A lone tryptophan, set in a helix, was the most distinctive residue at this site on an archaeal cyclophilin TM1367-like domain-containing protein. The binder was a nanobody, with residues numbered sequentially along each chain rather than by an antibody scheme. All structures were computed, and each reported change in binding reflects how a prediction rated the interface, not a measurement.

Target sequence: MFKFCVEVQSMTKKENEQNVAPGKEFVFKLPSGIVVGKAKNLREFKEIVKVAPLDSVVYHAKGKHFGAWLKMLGQPQLASELGRLQINDDAIARTLVLRAVSK

Starting nanobody: EVQLVESGGGLVQPGGSLRLSCVGSGRSISDYDMGWYRQAPGQEPEFLARIWTTGSTYYADSVKGRFTISRDLAKSTVYLQMDYLKPEDTAVYYCNADAGFSPESAWGQGTQVTVSS

In the starting model, the binder's CDR3 ran along the target strand carrying Phe26, Val27 and Lys29, and placed Phe101 against that tryptophan, Trp69. CDR2 faced target Tyr59, Lys62 and Gly63, while framework residues met the target loop at Pro31 and Ser32. Each variant was compared with the parent sequence, meaning the best design up to that point.

## Variant 1: W52L

W52L outperformed the starting design in silico by a wide margin and became the parent sequence. In CDR2, leucine kept tryptophan's contacts with target Tyr59 and Lys62 but gave up Gly63. Binder Thr54 now touched Gly63 and hydrogen-bonded to the Lys62 backbone, and binder Asp33 gained a hydrogen bond to Tyr59, although Phe101 lost target Met72. The smaller side chain probably let its neighbors settle closer.

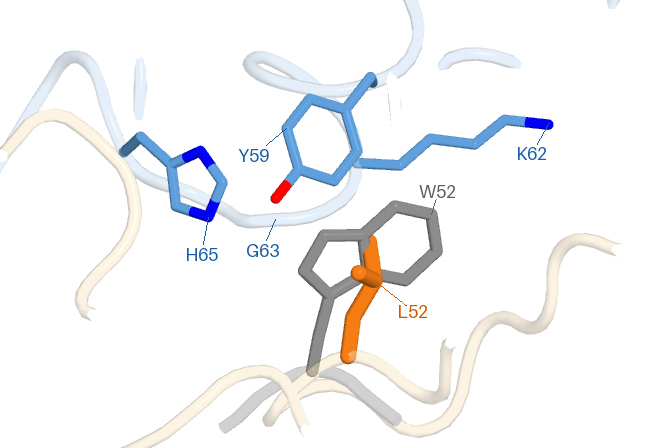
W52L is shown with the old side chain in gray, the new one in orange, and target Tyr59, Lys62, Gly63 and His65 in blue. The close-ups each come from a single predicted structure, whose polar contacts are dashed; only those that persist from model to model count as bonds in the text.

## Variant 2: G100L

G100L underperformed badly in silico. In CDR3, glycine's backbone had hydrogen-bonded to target Lys29; leucine lost that bond and leaned on target His65. Binder Phe101 lost His65 and its backbone bond to target Val27, and binder Ser102 let go of Lys29. The added bulk apparently pushed the loop off the strand.

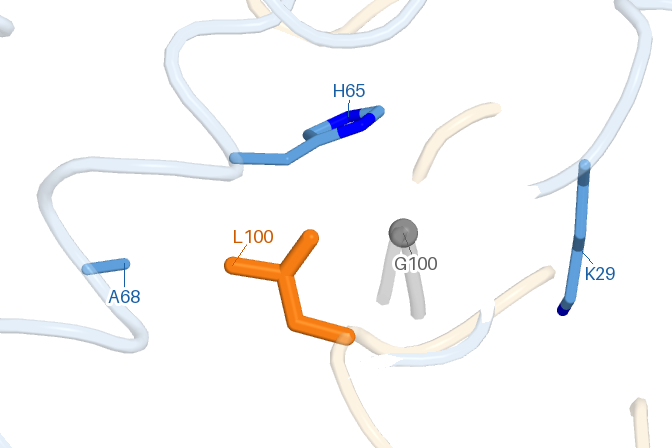
G100L is shown with target Lys29, His65 and Ala68.

## Variant 3: R50Y/S102G

R50Y/S102G heavily underperformed the parent sequence in silico, and no reliable binding arrangement emerged. In CDR2, Arg50 had hydrogen-bonded to the backbone of target Pro31 and rested against Tyr59, while Ser102 had bonded to target Lys29 through its backbone. Losing arginine's reach or loosening CDR3 could each have been responsible.

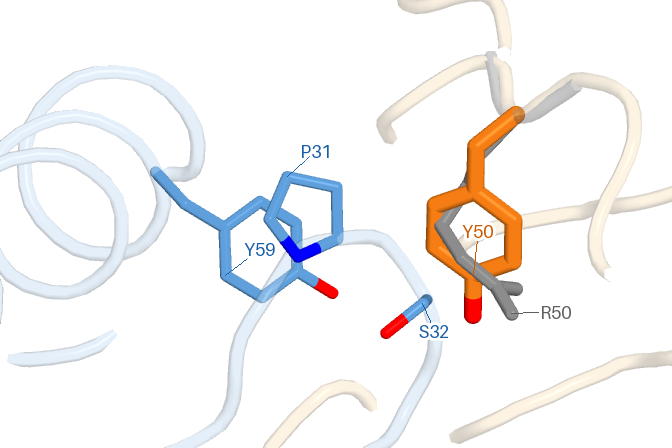
R50Y, laid onto the parent's pose, is shown with target Pro31, Ser32 and Tyr59.

## Variant 4: T54I

With T54I, the design underperformed in silico. This CDR2 threonine had hydrogen-bonded to the backbone of target Lys62 and touched Gly63, whereas isoleucine only lay against Lys62. Isoleucine has no hydroxyl, so the exposed backbone at the end of the target helix likely lost a useful polar partner.

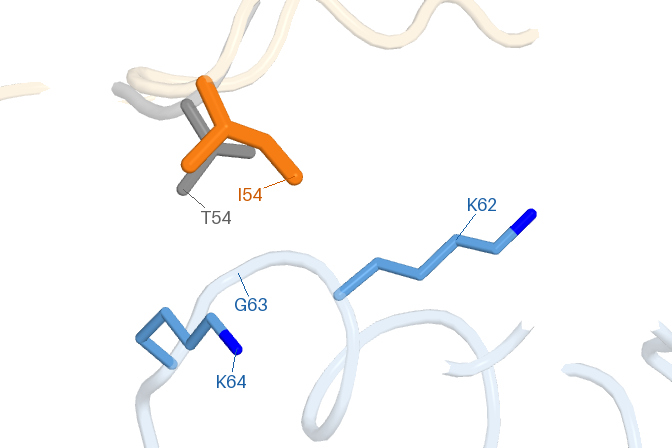
T54I is shown with target Lys62, Gly63 and Lys64.

## Variant 5: L52Y/F101N

The pair L52Y/F101N underperformed severely in silico and could not be placed on the target with confidence. Leu52 had contacted target Tyr59 and Lys62, and Phe101 had nestled among target Phe26, His65, Ala68 and Trp69. Polar asparagine seemed ill suited to that largely hydrophobic pocket, but restoring a ring at position 52 may also have hurt.

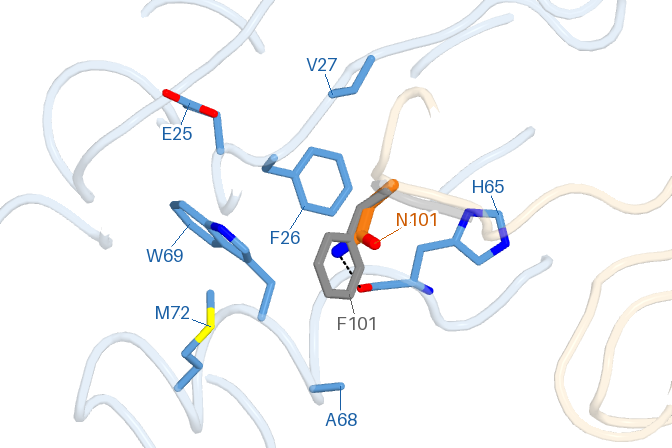
F101N is shown with target Phe26, Val27, His65, Ala68, Trp69 and Met72.

## Variant 6: S56D

S56D performed on a par with the parent sequence in silico and was not kept. Serine and aspartate at this CDR2 position each only grazed target Lys62. No salt bridge formed, a reminder that placing opposite charges near each other does not ensure that they pair.

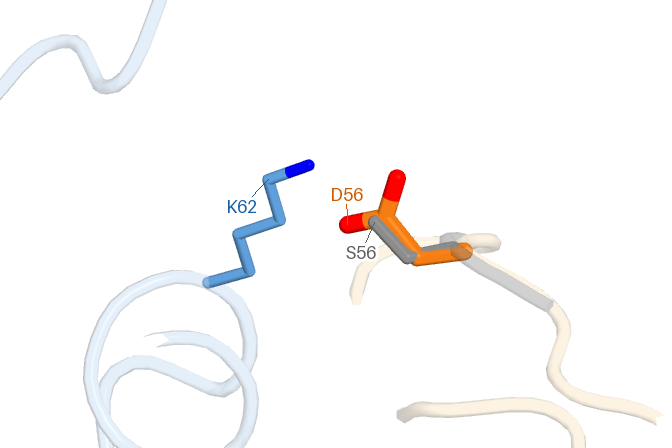
S56D is shown with target Lys62.

## Variant 7: G100S/F101W

In silico, G100S/F101W underperformed the parent sequence. Ser100 preserved the backbone bond to target Lys29 and added contact with His65. Trp101 kept the backbone bond to target Val27 and the contacts with Phe26 and Trp69, but exchanged His65 and Ala68 for Lys24 and Met72. The larger ring sat differently, though this variant alone could not show which substitution was costly.

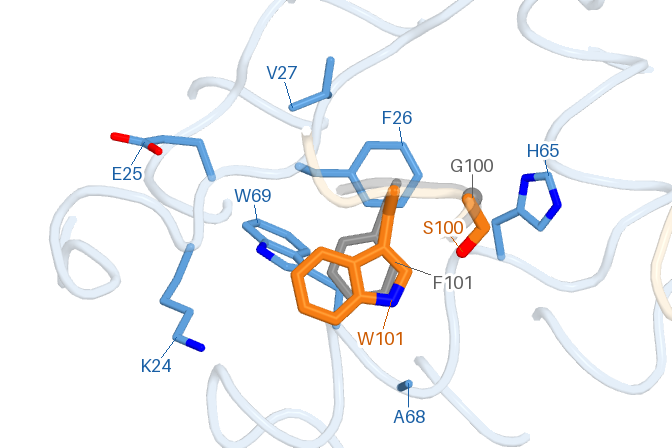
G100S/F101W is shown with target Lys24, Phe26, Val27, His65, Ala68 and Trp69.

## Variant 8: F101V

F101V underperformed by a large margin in silico. Valine retained only target His65, losing Phe26, Ala68, Trp69 and the backbone bond to Val27. Hydrophobic character was evidently not enough: a short side chain seemed unable to span the pocket and hold CDR3 against the strand.

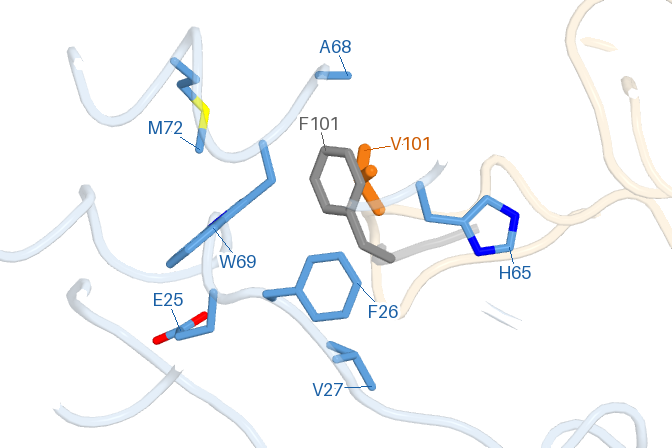
F101V is shown with target Phe26, Val27, His65, Ala68, Trp69 and Met72.

## Variant 9: L52I

The isomer swap L52I underperformed in silico. Isoleucine touched target Tyr59 and Lys62 just as leucine had, but binder Thr54 lost contact with target Gly63. Branching closer to the backbone may have nudged CDR2 out of position.

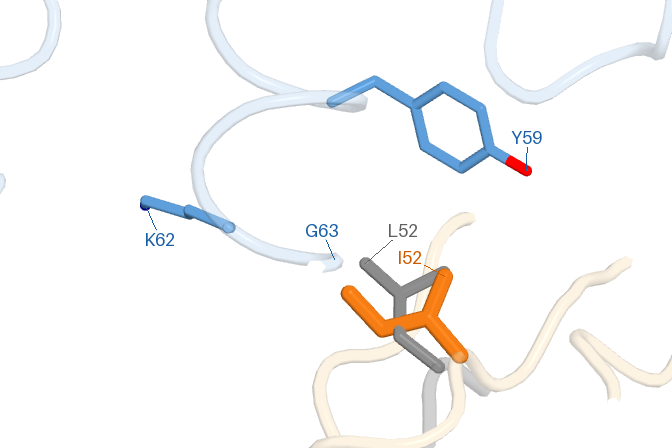
L52I is shown with target Tyr59, Lys62 and Gly63.

## Variant 10: L52M

L52M also underperformed the parent sequence in silico. Methionine kept target Tyr59 but not Lys62, and binder Asp33 lost its hydrogen bond to Tyr59. Together with the tryptophan and isoleucine results, this suggested that the position depended on shape as well as hydrophobicity.

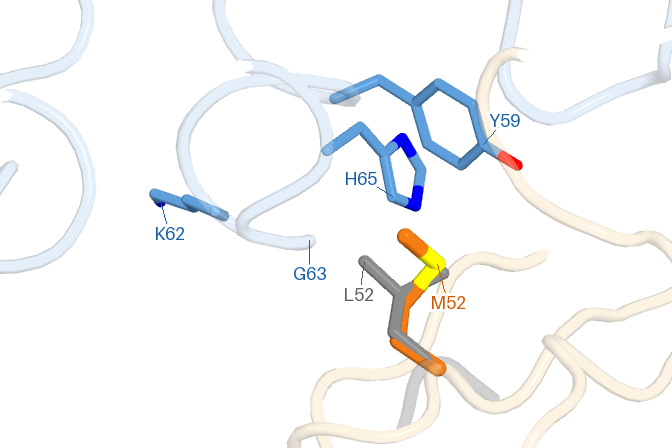
L52M is shown with target Tyr59, Lys62, Gly63 and His65.

## Variant 11: G100S

On its own, G100S underperformed sharply in silico. Serine kept the backbone bond to target Lys29 and added contact with His65, so lost contacts did not explain the drop. The loop may have needed glycine's small size or its unusual backbone angles. Because G100S/F101W had suffered less, tryptophan seemed to have partly offset the serine.

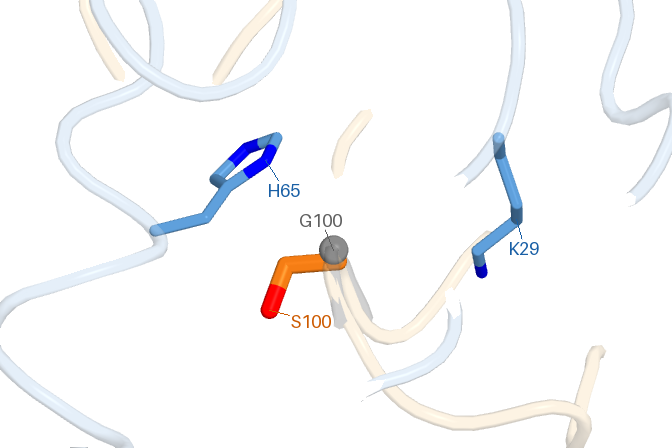
G100S is shown with target Lys29 and His65.

## Variant 12: S102A

S102A roughly matched the parent sequence in silico and was not carried forward. The hydrogen bond to target Lys29 came from the binder's backbone, so alanine made it too. Serine's hydroxyl appeared dispensable.

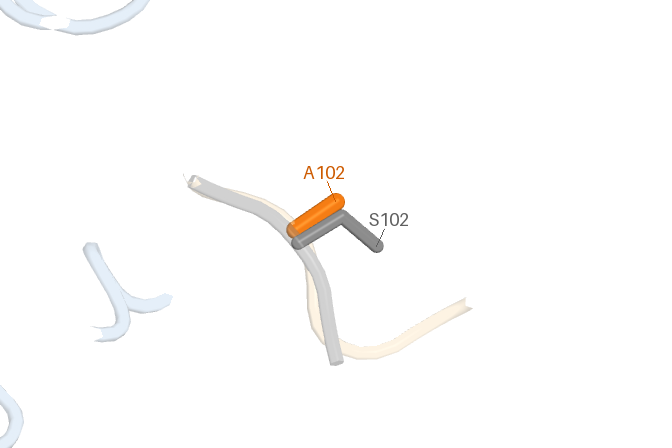
S102A is shown with no target residue close enough to be drawn.

## Variant 13: S102N

The S102N variant underperformed in silico. Asparagine maintained the backbone bond to target Lys29, but neighboring Phe101 lost contact with target His65. Since alanine had been tolerated, the larger side chain may have disturbed how the aromatic ring sat.

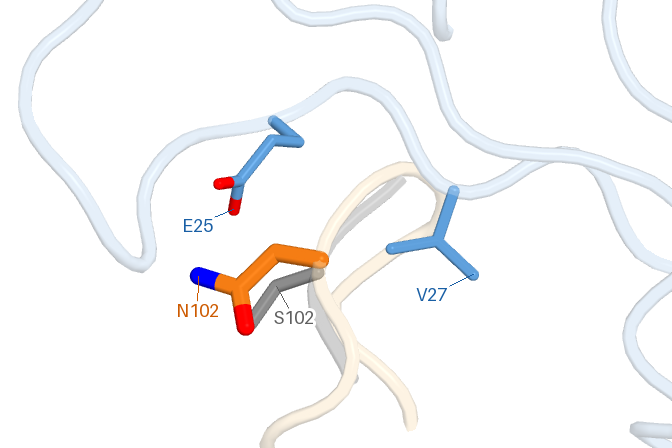
S102N is shown with target Glu25 and Val27.

## Variant 14: R50F/P103Y

R50F/P103Y greatly underperformed in silico, leaving the complex without a dependable model. Phenylalanine could not supply Arg50's hydrogen bond to the target Pro31 backbone, and tyrosine replaced a compact CDR3 proline that had rested on target Val27. The effects of the two substitutions could not be separated.

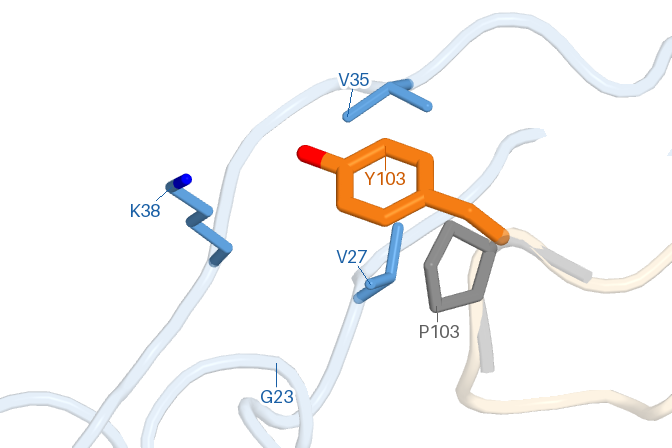
P103Y is shown with target Gly23, Val27, Val35 and Lys38.

## Variant 15: G100N/F101W

In silico, G100N/F101W underperformed the parent sequence by a long way. Asn100 touched target His65 and lost the backbone bond to Lys29. Trp101 held on to target Phe26, Trp69 and the Val27 backbone, but not His65 or Ala68. The deficit exceeded that of G100S/F101W, suggesting that asparagine fitted even less well than serine beside the tryptophan.

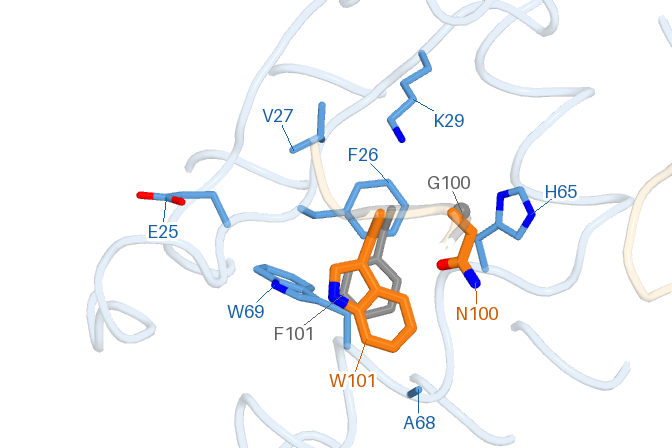
G100N/F101W is shown with target Phe26, Val27, Lys29, His65, Ala68 and Trp69.

## Variant 16: R50I/Y58G

R50I/Y58G underperformed steeply in silico, and its position on the target was uncertain. Binder Arg50 and Tyr58, in CDR2, had both engaged target Pro31 and Tyr59, so the pair removed a hydrogen-bond donor and an aromatic surface from the same patch. Every variant lacking Arg50 had fared this poorly, but each carried a second substitution.

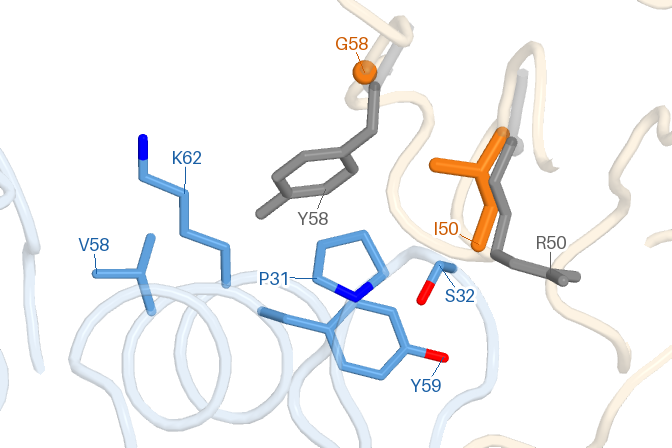
R50I/Y58G is shown with target Pro31, Ser32, Val58, Tyr59 and Lys62.

## Variant 17: A99G

A99G outperformed the parent sequence in silico and took its place, adding to W52L. This CDR3 alanine had made no consistent target contact, and glycine only brushed target Lys29. Next door, however, binder Asp98 now pressed against that lysine. Extra backbone freedom may have helped the loop fit around it.

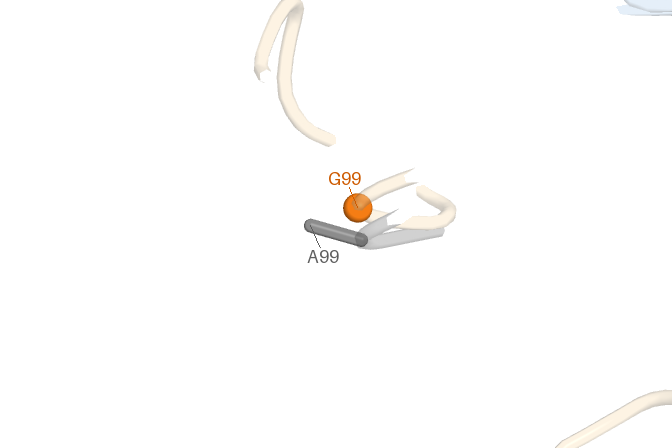
A99G is shown with no target residue close enough to be drawn.

## Variant 18: S56Y/P103A

S56Y/P103A outperformed the new parent sequence in silico and was kept. Tyr56 lay against target Lys62, which serine had only grazed, plausibly covering the lysine's hydrocarbon stem with its ring. Ala103 retreated to marginal contact with target Val27, and binder Asp98 lost its close packing against Lys29 while retaining a salt bridge. Neither substitution was tried alone, so the gain belonged to the pair.

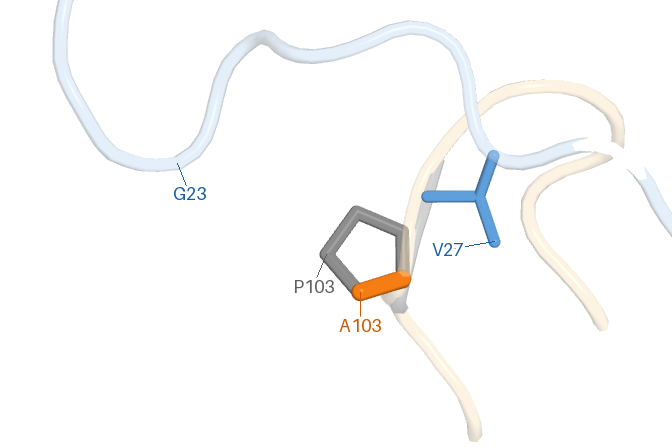
P103A is shown with target Gly23 and Val27.

## The resulting design

The best design overall was W52L/S56Y/A99G/P103A. It far outperformed the starting nanobody in silico, and its interface was predicted with confidence.

Final nanobody: EVQLVESGGGLVQPGGSLRLSCVGSGRSISDYDMGWYRQAPGQEPEFLARILTTGYTYYADSVKGRFTISRDLAKSTVYLQMDYLKPEDTAVYYCNADGGFSAESAWGQGTQVTVSS

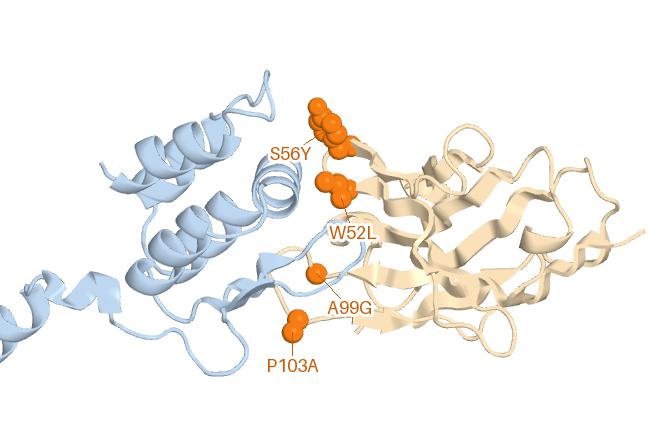
The whole final complex is shown with the target in pale blue, the binder in pale orange, and side chains that differ from the start as orange spheres.

## What the predictions favor

At the target pocket lined by Phe26, His65, Ala68, Trp69 and Met72, the predictions favor an aromatic ring at binder position 101, with phenylalanine in the best design. The surrounding CDR3 meets the target strand through backbone bonds to Val27 and Lys29 and a salt bridge from Asp98 to Lys29. Glycine is preferred at binder positions 99 and 100, and a small residue, serine or alanine, at 102.

Around target Tyr59 and Lys62, the models favor leucine at binder position 52 and a hydrogen-bonding threonine at 54, with Asp33 bonding to target Tyr59 and His65. Tyr56 and Ala103 are supported only as a pair. Binder Arg50 and Tyr58, along with framework Tyr37 and Phe47, hold the target's Pro31–Ser32 loop and are prudent to retain, although none was tested alone.

The predictions argue against any side chain at position 100, a short one at 101, asparagine at 102, isoleucine at 54, and tryptophan, isoleucine or methionine at 52.